Minibinder design against TrmB

The site on TrmB, a sugar-specific transcriptional regulator, posed a mixed chemical problem. It was largely one helical face of leucine, isoleucine and valine, interrupted by glutamine and asparagine and flanked by acidic residues. A binder had to cover greasy surface while giving any polar groups it buried a partner to replace water.

Target sequence: MGSEVFQKVIRQNEVLISLLGRIAFTEDKVREIVTKNKRVDLRVKYIEGYNACDGNKTITEIAKIIGVDTSTASPIFNDWEDIGIIYESHKKGTRARYYRKIFPI

Starting design, a minibinder of 85 residues: MSSLKEFEEFEKSFPKIASSDEEFEKLAKKIKKNEAVREALKILNYPEEKFELYLKISSKAENPLEAFSKFLDELIEMAEKVLSQ

Co-folded model of the target and the binder:
């Protein structure tokens, strides 16, 4: 084992998720999922929040971008993860959870 | 944080997975939980029983992390082929 193999696996996982996302979803479909059943005045903010998911922001930080509290954002992120349009990006041994979009919309 | 320190922290978080069957099973559960990976196995028509067998065999491999890396390469190649059509 070694850090080189671990780093390769991380990159492989990210590449695979990106490729599979492009097979399974279109930009229009992901945009529809992100904005469905949201207040019209918040739809743009939800798109901005989704696109801000770069693996370096917590749910709390994304919630601020959208303009909702974390308790509102958390179940939405669970739904997005279950659908497969975001995935958890692991960082050093922090308790914080970070998320990455499959592709920008 | 320096790139060397960052690598050392990543190694700490992963060595248990590479060095024991129990920790590798924890990683396998996490990967199975990733909906994009699960959907891709379906899209690529990769048999679930073959994937489960791979997970069991790789836990006994001399380097389970490297075995997993080769599996990911296989999936990446399959996905690239689909997209190039």
């Amino acid at each position: 084992m070694g850090s080189e193999v671990f780093q390769k696996v991380i990159r492989q996982n990210e590449v695979l998720i990106s490729l599979l996302g492009r097979i399974a979803f279109t930009e229009d479909k992901v945009r529809e999922i992100v904005t469905k059943n949201k207040r019209v005045d918040l739809r743009v903010k939800y798109i901005e929040g989704y696109n801000a998911c770069d693996g370096n922001k917590t749910i709390t930080e994304i919630a601020k971008i959208i303009g909702v509290d974390t308790s509102t954002a958390s179940p939405i992120f669970n739904d997005w993860e279950d659908i497969g349009i975001i995935y958890e990006s692991h960082k050093k041994g922090t308790r914080a959870r970070y998320y990455r979009k499959i592709f920008p919309i | 944080m320096s790139s060397l320190k960052e690598f050392e922290e990543f190694e700490k978080s992963f060595p248990k997975i590479a060095s024991s069957d129990e920790e590798f099973e924890k990683l396998a559960k996490k990967i199975k939980k990733n909906e994009a990976v699960r959907e891709a196995l379906k899209i690529l028509n990769y048999p679930e029983e073959k994937f489960e067998l791979y997970l069991k065999i790789s836990s006994k491999a001399e380097n389970p992390l490297e075995a997993f890396s080769k599996f990911l390469d296989e999936l990446i190649e399959m996905a690239e082929k689909v997209l190039s059509q």

The structures and the binding verdicts drawn from them were all computed, and none was measured. The starting binder met the target mainly through its helices 3 and 5, and each candidate was one change made to the running best.

Candidate 1. L27Q was assessed and was predicted to outperform the starting design by a wide margin. In binder helix 2, L27 had made no steady contact with the target. Q27 lay against target F6 and V9 and formed two hydrogen bonds with target N13, one involving backbone. Glutamine probably suited this spot because its methylenes can touch hydrophobic neighbours while its amide pairs with an asparagine. The change was carried forward.

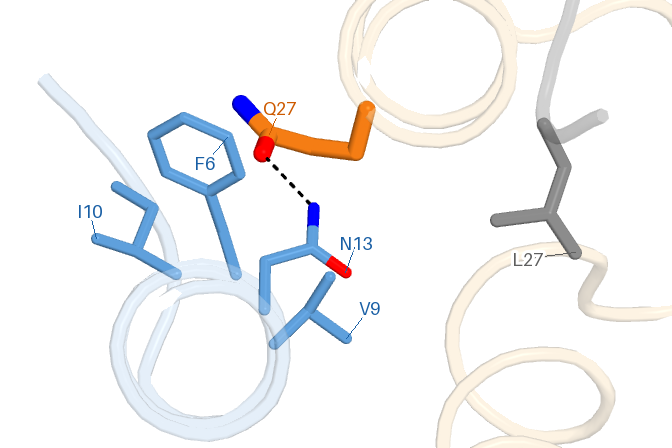
L27Q near target F6, V9, I10 and N13, with the old binder laid onto the new pose; in close-ups the old side chain is gray, the new one orange and target residues blue. Here and below, any dashes link polar atoms that lie close in one sampled model; the text goes by what most predictions agree on, which may be fewer bonds.

Candidate 2. The model suggested that I43F left affinity for the target far lower than before. I43, in binder helix 3, had rested against target I23, whereas the variant could not be placed on the target with confidence. A rigid aromatic ring may have been too bulky for this aliphatic contact, although there was no reliable structure to confirm that.

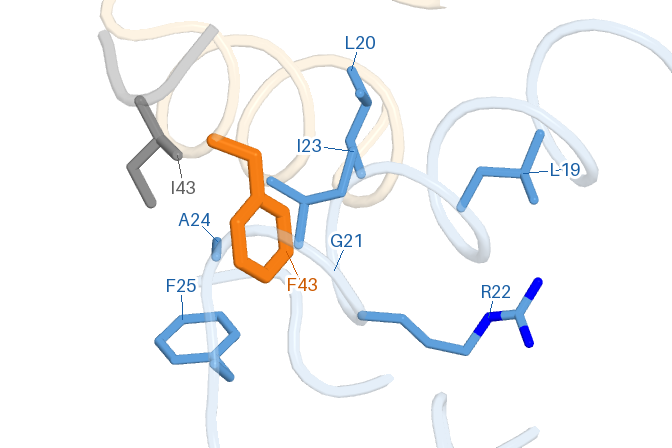
I43F near target L19 through F25, with the variant laid onto the earlier design's pose.

Candidate 3. The I31L variant showed greatly reduced predicted binding. I31, in binder helix 2, had touched target N13, while L31 had no steady partner. Binder Q27 also lost target F6, although binder L65 and V82 picked up target V5 and I23. Moving the side-chain branch one carbon outward apparently seated helix 2 less well in this background, and I31 was kept.

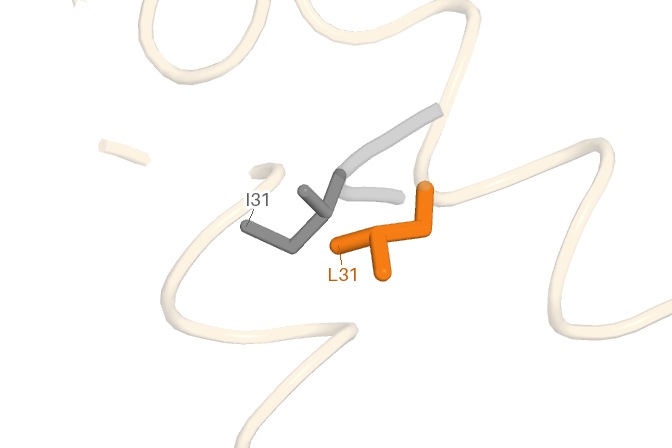
I31L, with the old binder laid onto the new pose and no target residue close enough to be drawn.

Candidate 4. For the S19A variant, the computed verdict was an impaired binder. Position 19 lay in a binder loop just before helix 2, and neither side chain had steady contact with the target, so the contacts did not explain the loss. Serine often caps the start of a helix, and removing its hydroxyl may have loosened the binder locally.

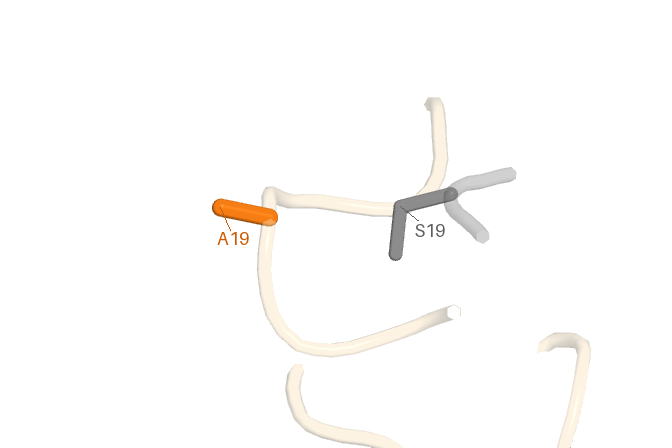
S19A, with the old binder laid onto the new pose and no target residue close enough to be drawn.

Candidate 5. Relative to the running best, N34K made the design a much poorer predicted binder. N34, in the binder loop before helix 3, had only grazed target I17 and the stretch from E81 to G84. The lysine variant gave no dependable complex, even though target E81 and D82 offered opposite charges nearby. The compact asparagine may have shaped the loop, or fitted a space too tight for lysine.

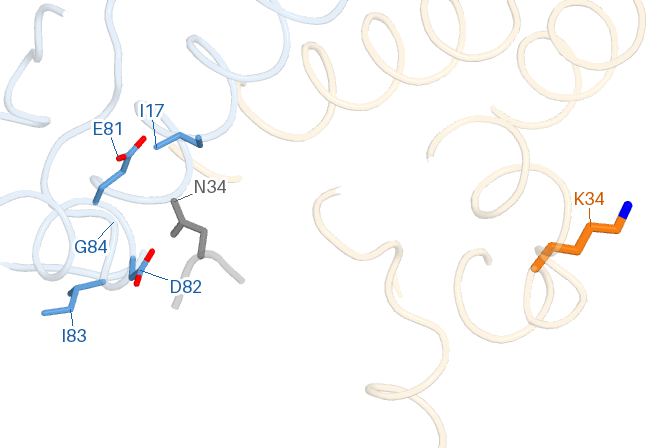
N34K near target I17, E81, D82, I83 and G84, with the variant laid onto the earlier design's pose.

Candidate 6. V37I, when placed in the running best, shifted predicted binding unfavorably. Both valine and isoleucine at this position in binder helix 3 met target L20, and binder V82 gained a contact with target I23. The contacts therefore offered no clear explanation, though the extra methyl group may have crowded a space that valine already filled.

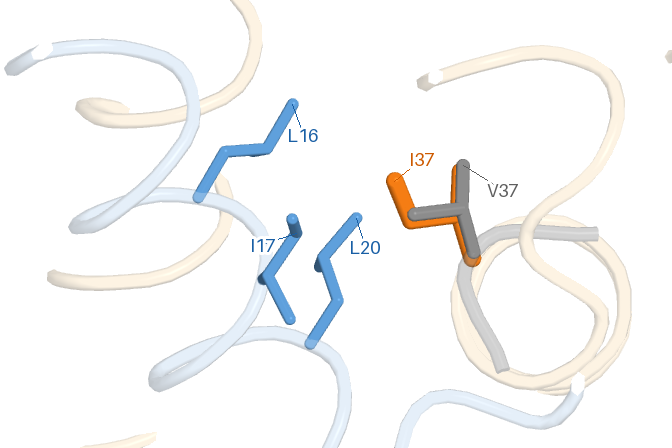
V37I beside target L16, I17 and L20.

Candidate 7. I43V was assessed and was predicted to underperform the running best severely. Valine shortened the helix 3 side chain that had reached target I23, and the resulting complex was too uncertain to interpret. Since both a larger and a smaller hydrophobic residue had now fared badly here, the position seemed to depend on the particular size and shape of isoleucine.

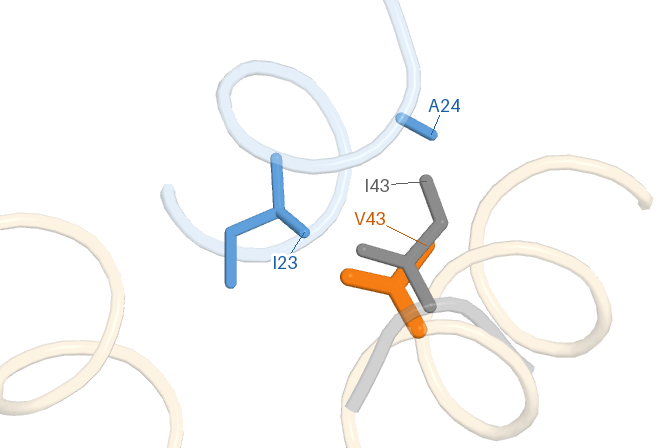
I43V beside target I23 and A24.

Candidate 8. The model suggested that K30T left affinity lower than before. K30, in binder helix 2, had formed a salt bridge with E88 on a target strand, and the short, neutral threonine made no steady contact. The binder shifted, with its E23 and Q27 leaving target F6 and Q27 also leaving V9. New contacts from binder F7 and E11 to target F6, and a hydrogen bond from binder N34 to target N13, did not compensate. The salt bridge had probably helped to hold helix 2 in position.

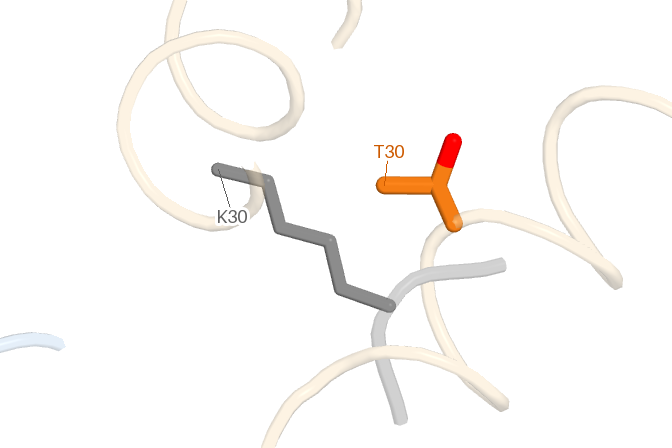
K30T, with the old binder laid onto the new pose and no target residue close enough to be drawn.

Candidate 9. The I76T variant showed sharply reduced binding in the prediction. I76, in binder helix 5, had nestled among target Q12, V15 and L16, and with threonine no trustworthy binding mode emerged. Threonine keeps the branched shape but is smaller and carries a hydroxyl, so it likely gave up hydrophobic coverage and put a polar group against greasy side chains.

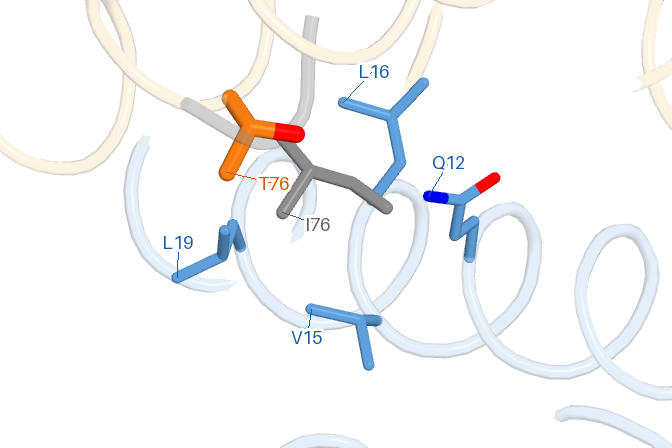
I76T beside target Q12, V15, L16 and L19.

Candidate 10. For the V82K variant, the computed verdict was an improved binder. V82, near the end of binder helix 5, had scarcely reached target I23, while K82 lay against it. No salt bridge appeared, so the gain plausibly came from lysine's long hydrocarbon stem covering I23 while its charged tip could stay in water. The running best now carried L27Q+V82K.

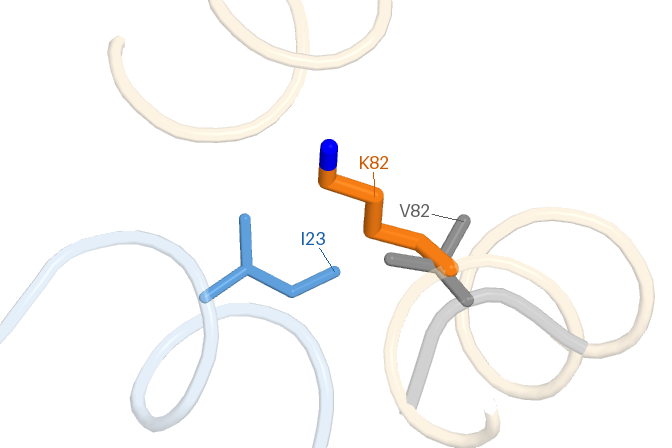
V82K beside target I23.

Candidate 11. Relative to the new running best, I31L made the design a better predicted binder. I31 had touched only target N13, whereas L31 reached N13, L16 and I17, and binder Q27 fitted more closely against N13. The same change had done badly in candidate 3, and the only sequence difference was V82K. Leucine's fit thus seemed to depend on the rest of the interface, although the contacts did not show how position 82 had this effect. The running best became L27Q+I31L+V82K.

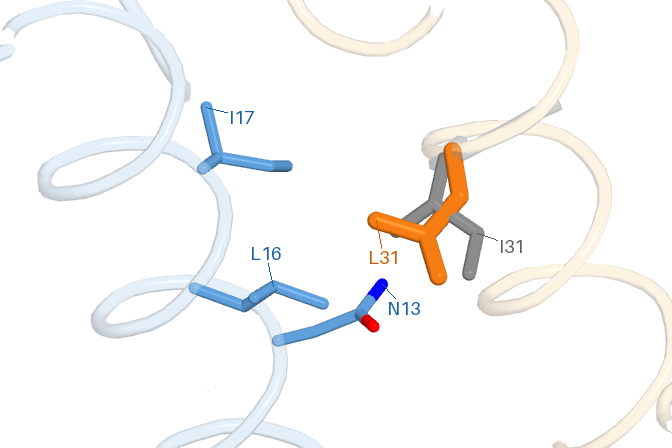
I31L beside target N13, L16 and I17.

Candidate 12. L75V, when placed in the running best, shifted predicted binding very unfavorably. V75, in binder helix 5, still touched target L16 as leucine had, but binder Q27 lost its backbone hydrogen bond with target N13. Valine is shorter and less comfortable in a helix, and it may have altered the local packing enough to disturb that polar pairing.

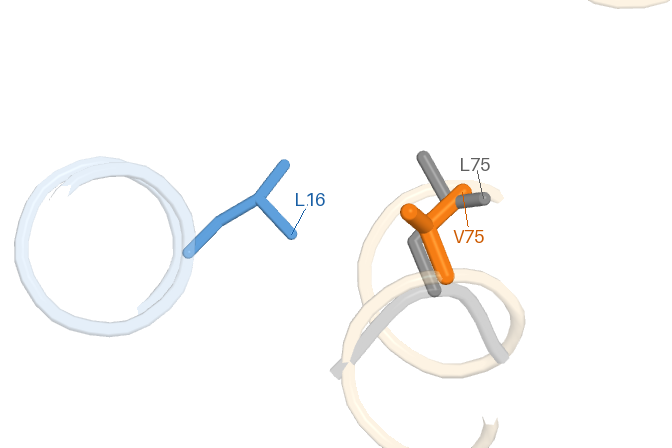
L75V beside target L16.

Candidate 13. A36G was assessed and was predicted to perform about like the running best. A36, in binder helix 3, had touched target F25 and G84 and made a backbone-to-backbone hydrogen bond with target I83. Glycine lost the two packing contacts but kept the bond, which suggested that the main chain mattered more here than the methyl group. The change was not carried forward.

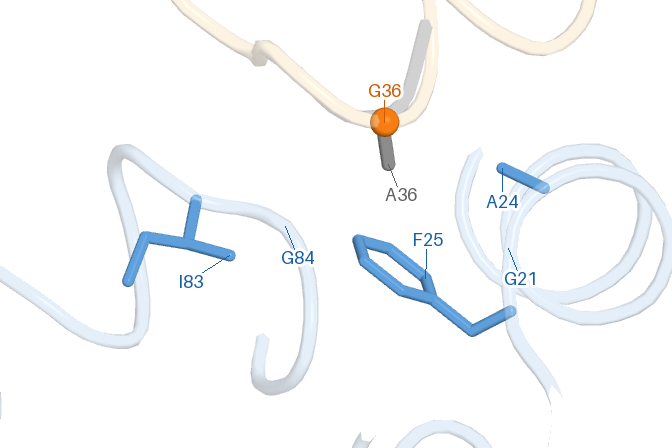
A36G beside target G21, A24, F25, I83 and G84.

Candidate 14. The model suggested that K30E left affinity far lower than before. The salt bridge to target E88 disappeared, E30 found no steady partner, and the binder moved. Its Q27 lost target V9 and I10 and the backbone hydrogen bond with N13, a loss not offset by gains that included a salt bridge from binder D73 to target K8. As with threonine, removing the positive charge probably released helix 2, and glutamate may also have been repelled by E88.

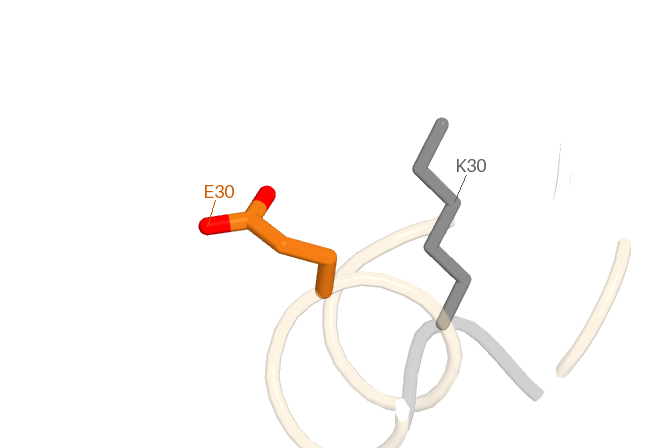
K30E, with the old binder laid onto the new pose and no target residue close enough to be drawn.

Candidate 15. The S69E variant showed much weaker modelled binding. S69, in binder helix 5, had made two hydrogen bonds with target Q12, one involving backbone, and E69 kept neither. The binder settled differently, bringing its F24 onto target V5, F6 and V9, while Q27 lost V9 and both hydrogen bonds with N13. A long, charged side chain probably could not fit where the small hydroxyl had paired with Q12.

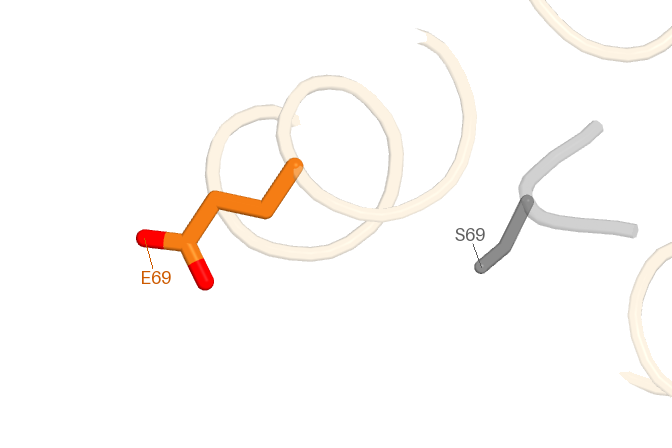
S69E, with the old binder laid onto the new pose and no target residue close enough to be drawn.

Candidate 16. For the K26E variant, the computed verdict was a roughly equivalent binder. K26, in binder helix 2, had no steady target contact, and E26 only brushed target F6. Binder Q27 traded a packing contact with target N13 for one with F6. Unlike K30, this lysine had no salt bridge to the target to lose, which may explain why charge reversal was tolerated. K26 was retained.

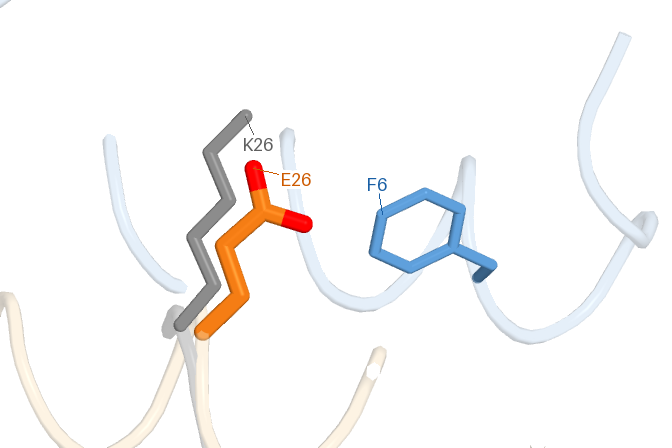
K26E beside target F6.

Candidate 17. Relative to the running best, E74D made the design an about equivalent predicted binder. Neither acid at this position in binder helix 5 engaged the target steadily. Shortening the side chain while keeping its charge apparently mattered little, and the running best stayed as it was.

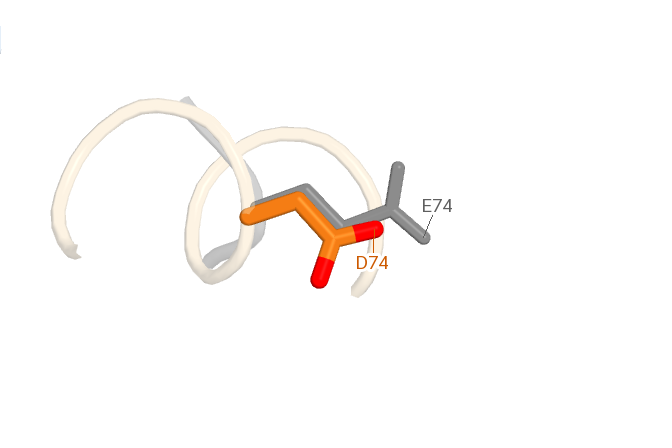
E74D, with no target residue close enough to be drawn.

Candidate 18. L83F, when placed in the running best, shifted predicted binding strongly for the worse. L83, at the end of binder helix 5, had fitted among target L19, R22 and I23, but F83 held none of them. The binder was displaced, with its F24 moving onto target F6 and V9 and its Q27 losing V9 and both hydrogen bonds with N13. The flat ring likely could not occupy leucine's niche, and the disturbance reached the other end of the interface.

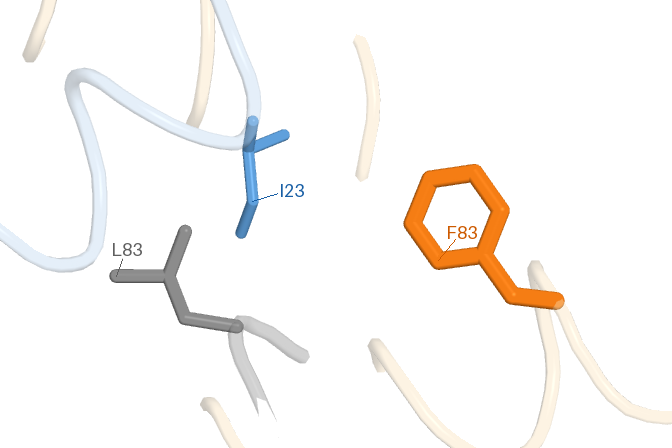
L83F near target I23, with the old binder laid onto the new pose.

The best design overall was candidate 11, carrying L27Q+I31L+V82K. It was predicted to bind far better than the starting design, and its modelled interface was confident.

Final sequence: MSSLKEFEEFEKSFPKIASSDEEFEKQAKKLKKNEAVREALKILNYPEEKFELYLKISSKAENPLEAFSKFLDELIEMAEKKLSQ

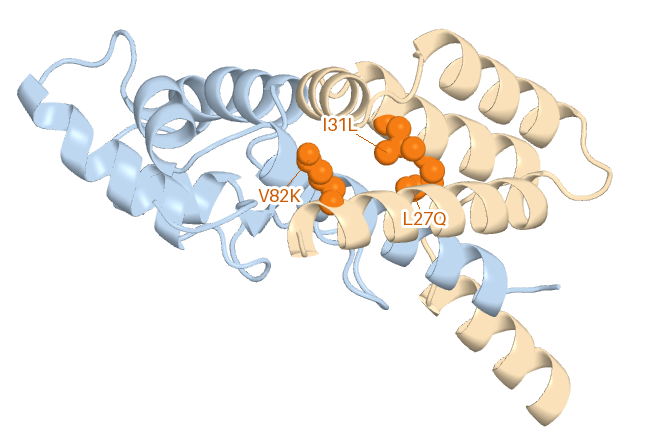
The whole final complex, with the target pale blue, the binder pale orange and the side chains that differ from the start as orange spheres.

The predictions favored three polar anchors on the binder: an amide at position 27 pairing with target N13, a small hydroxyl at 69 pairing with target Q12, and a positive side chain at 30 reaching target E88. Around these, they favored closely fitted aliphatic residues, with V37 on target L20, I43 on I23, L75 on L16, I76 among Q12, V15 and L16, and L83 among L19, R22 and I23. Lysine at binder position 82 added coverage of target I23, and leucine at 31 was favored only with that lysine present.

The predictions argued against aromatic rings at binder positions 43 and 83, shorter side chains at 43 and 75, extra bulk at 37, threonine at 76, glutamate at 69 and loss of the positive charge at 30. They also favored keeping the loop residues S19 and N34, despite their little or no contact with the target. Binder positions 26, 36 and 74 each tolerated the one change tried, but at the hydrophobic centre of the site even a single methyl group more or less lowered predicted binding.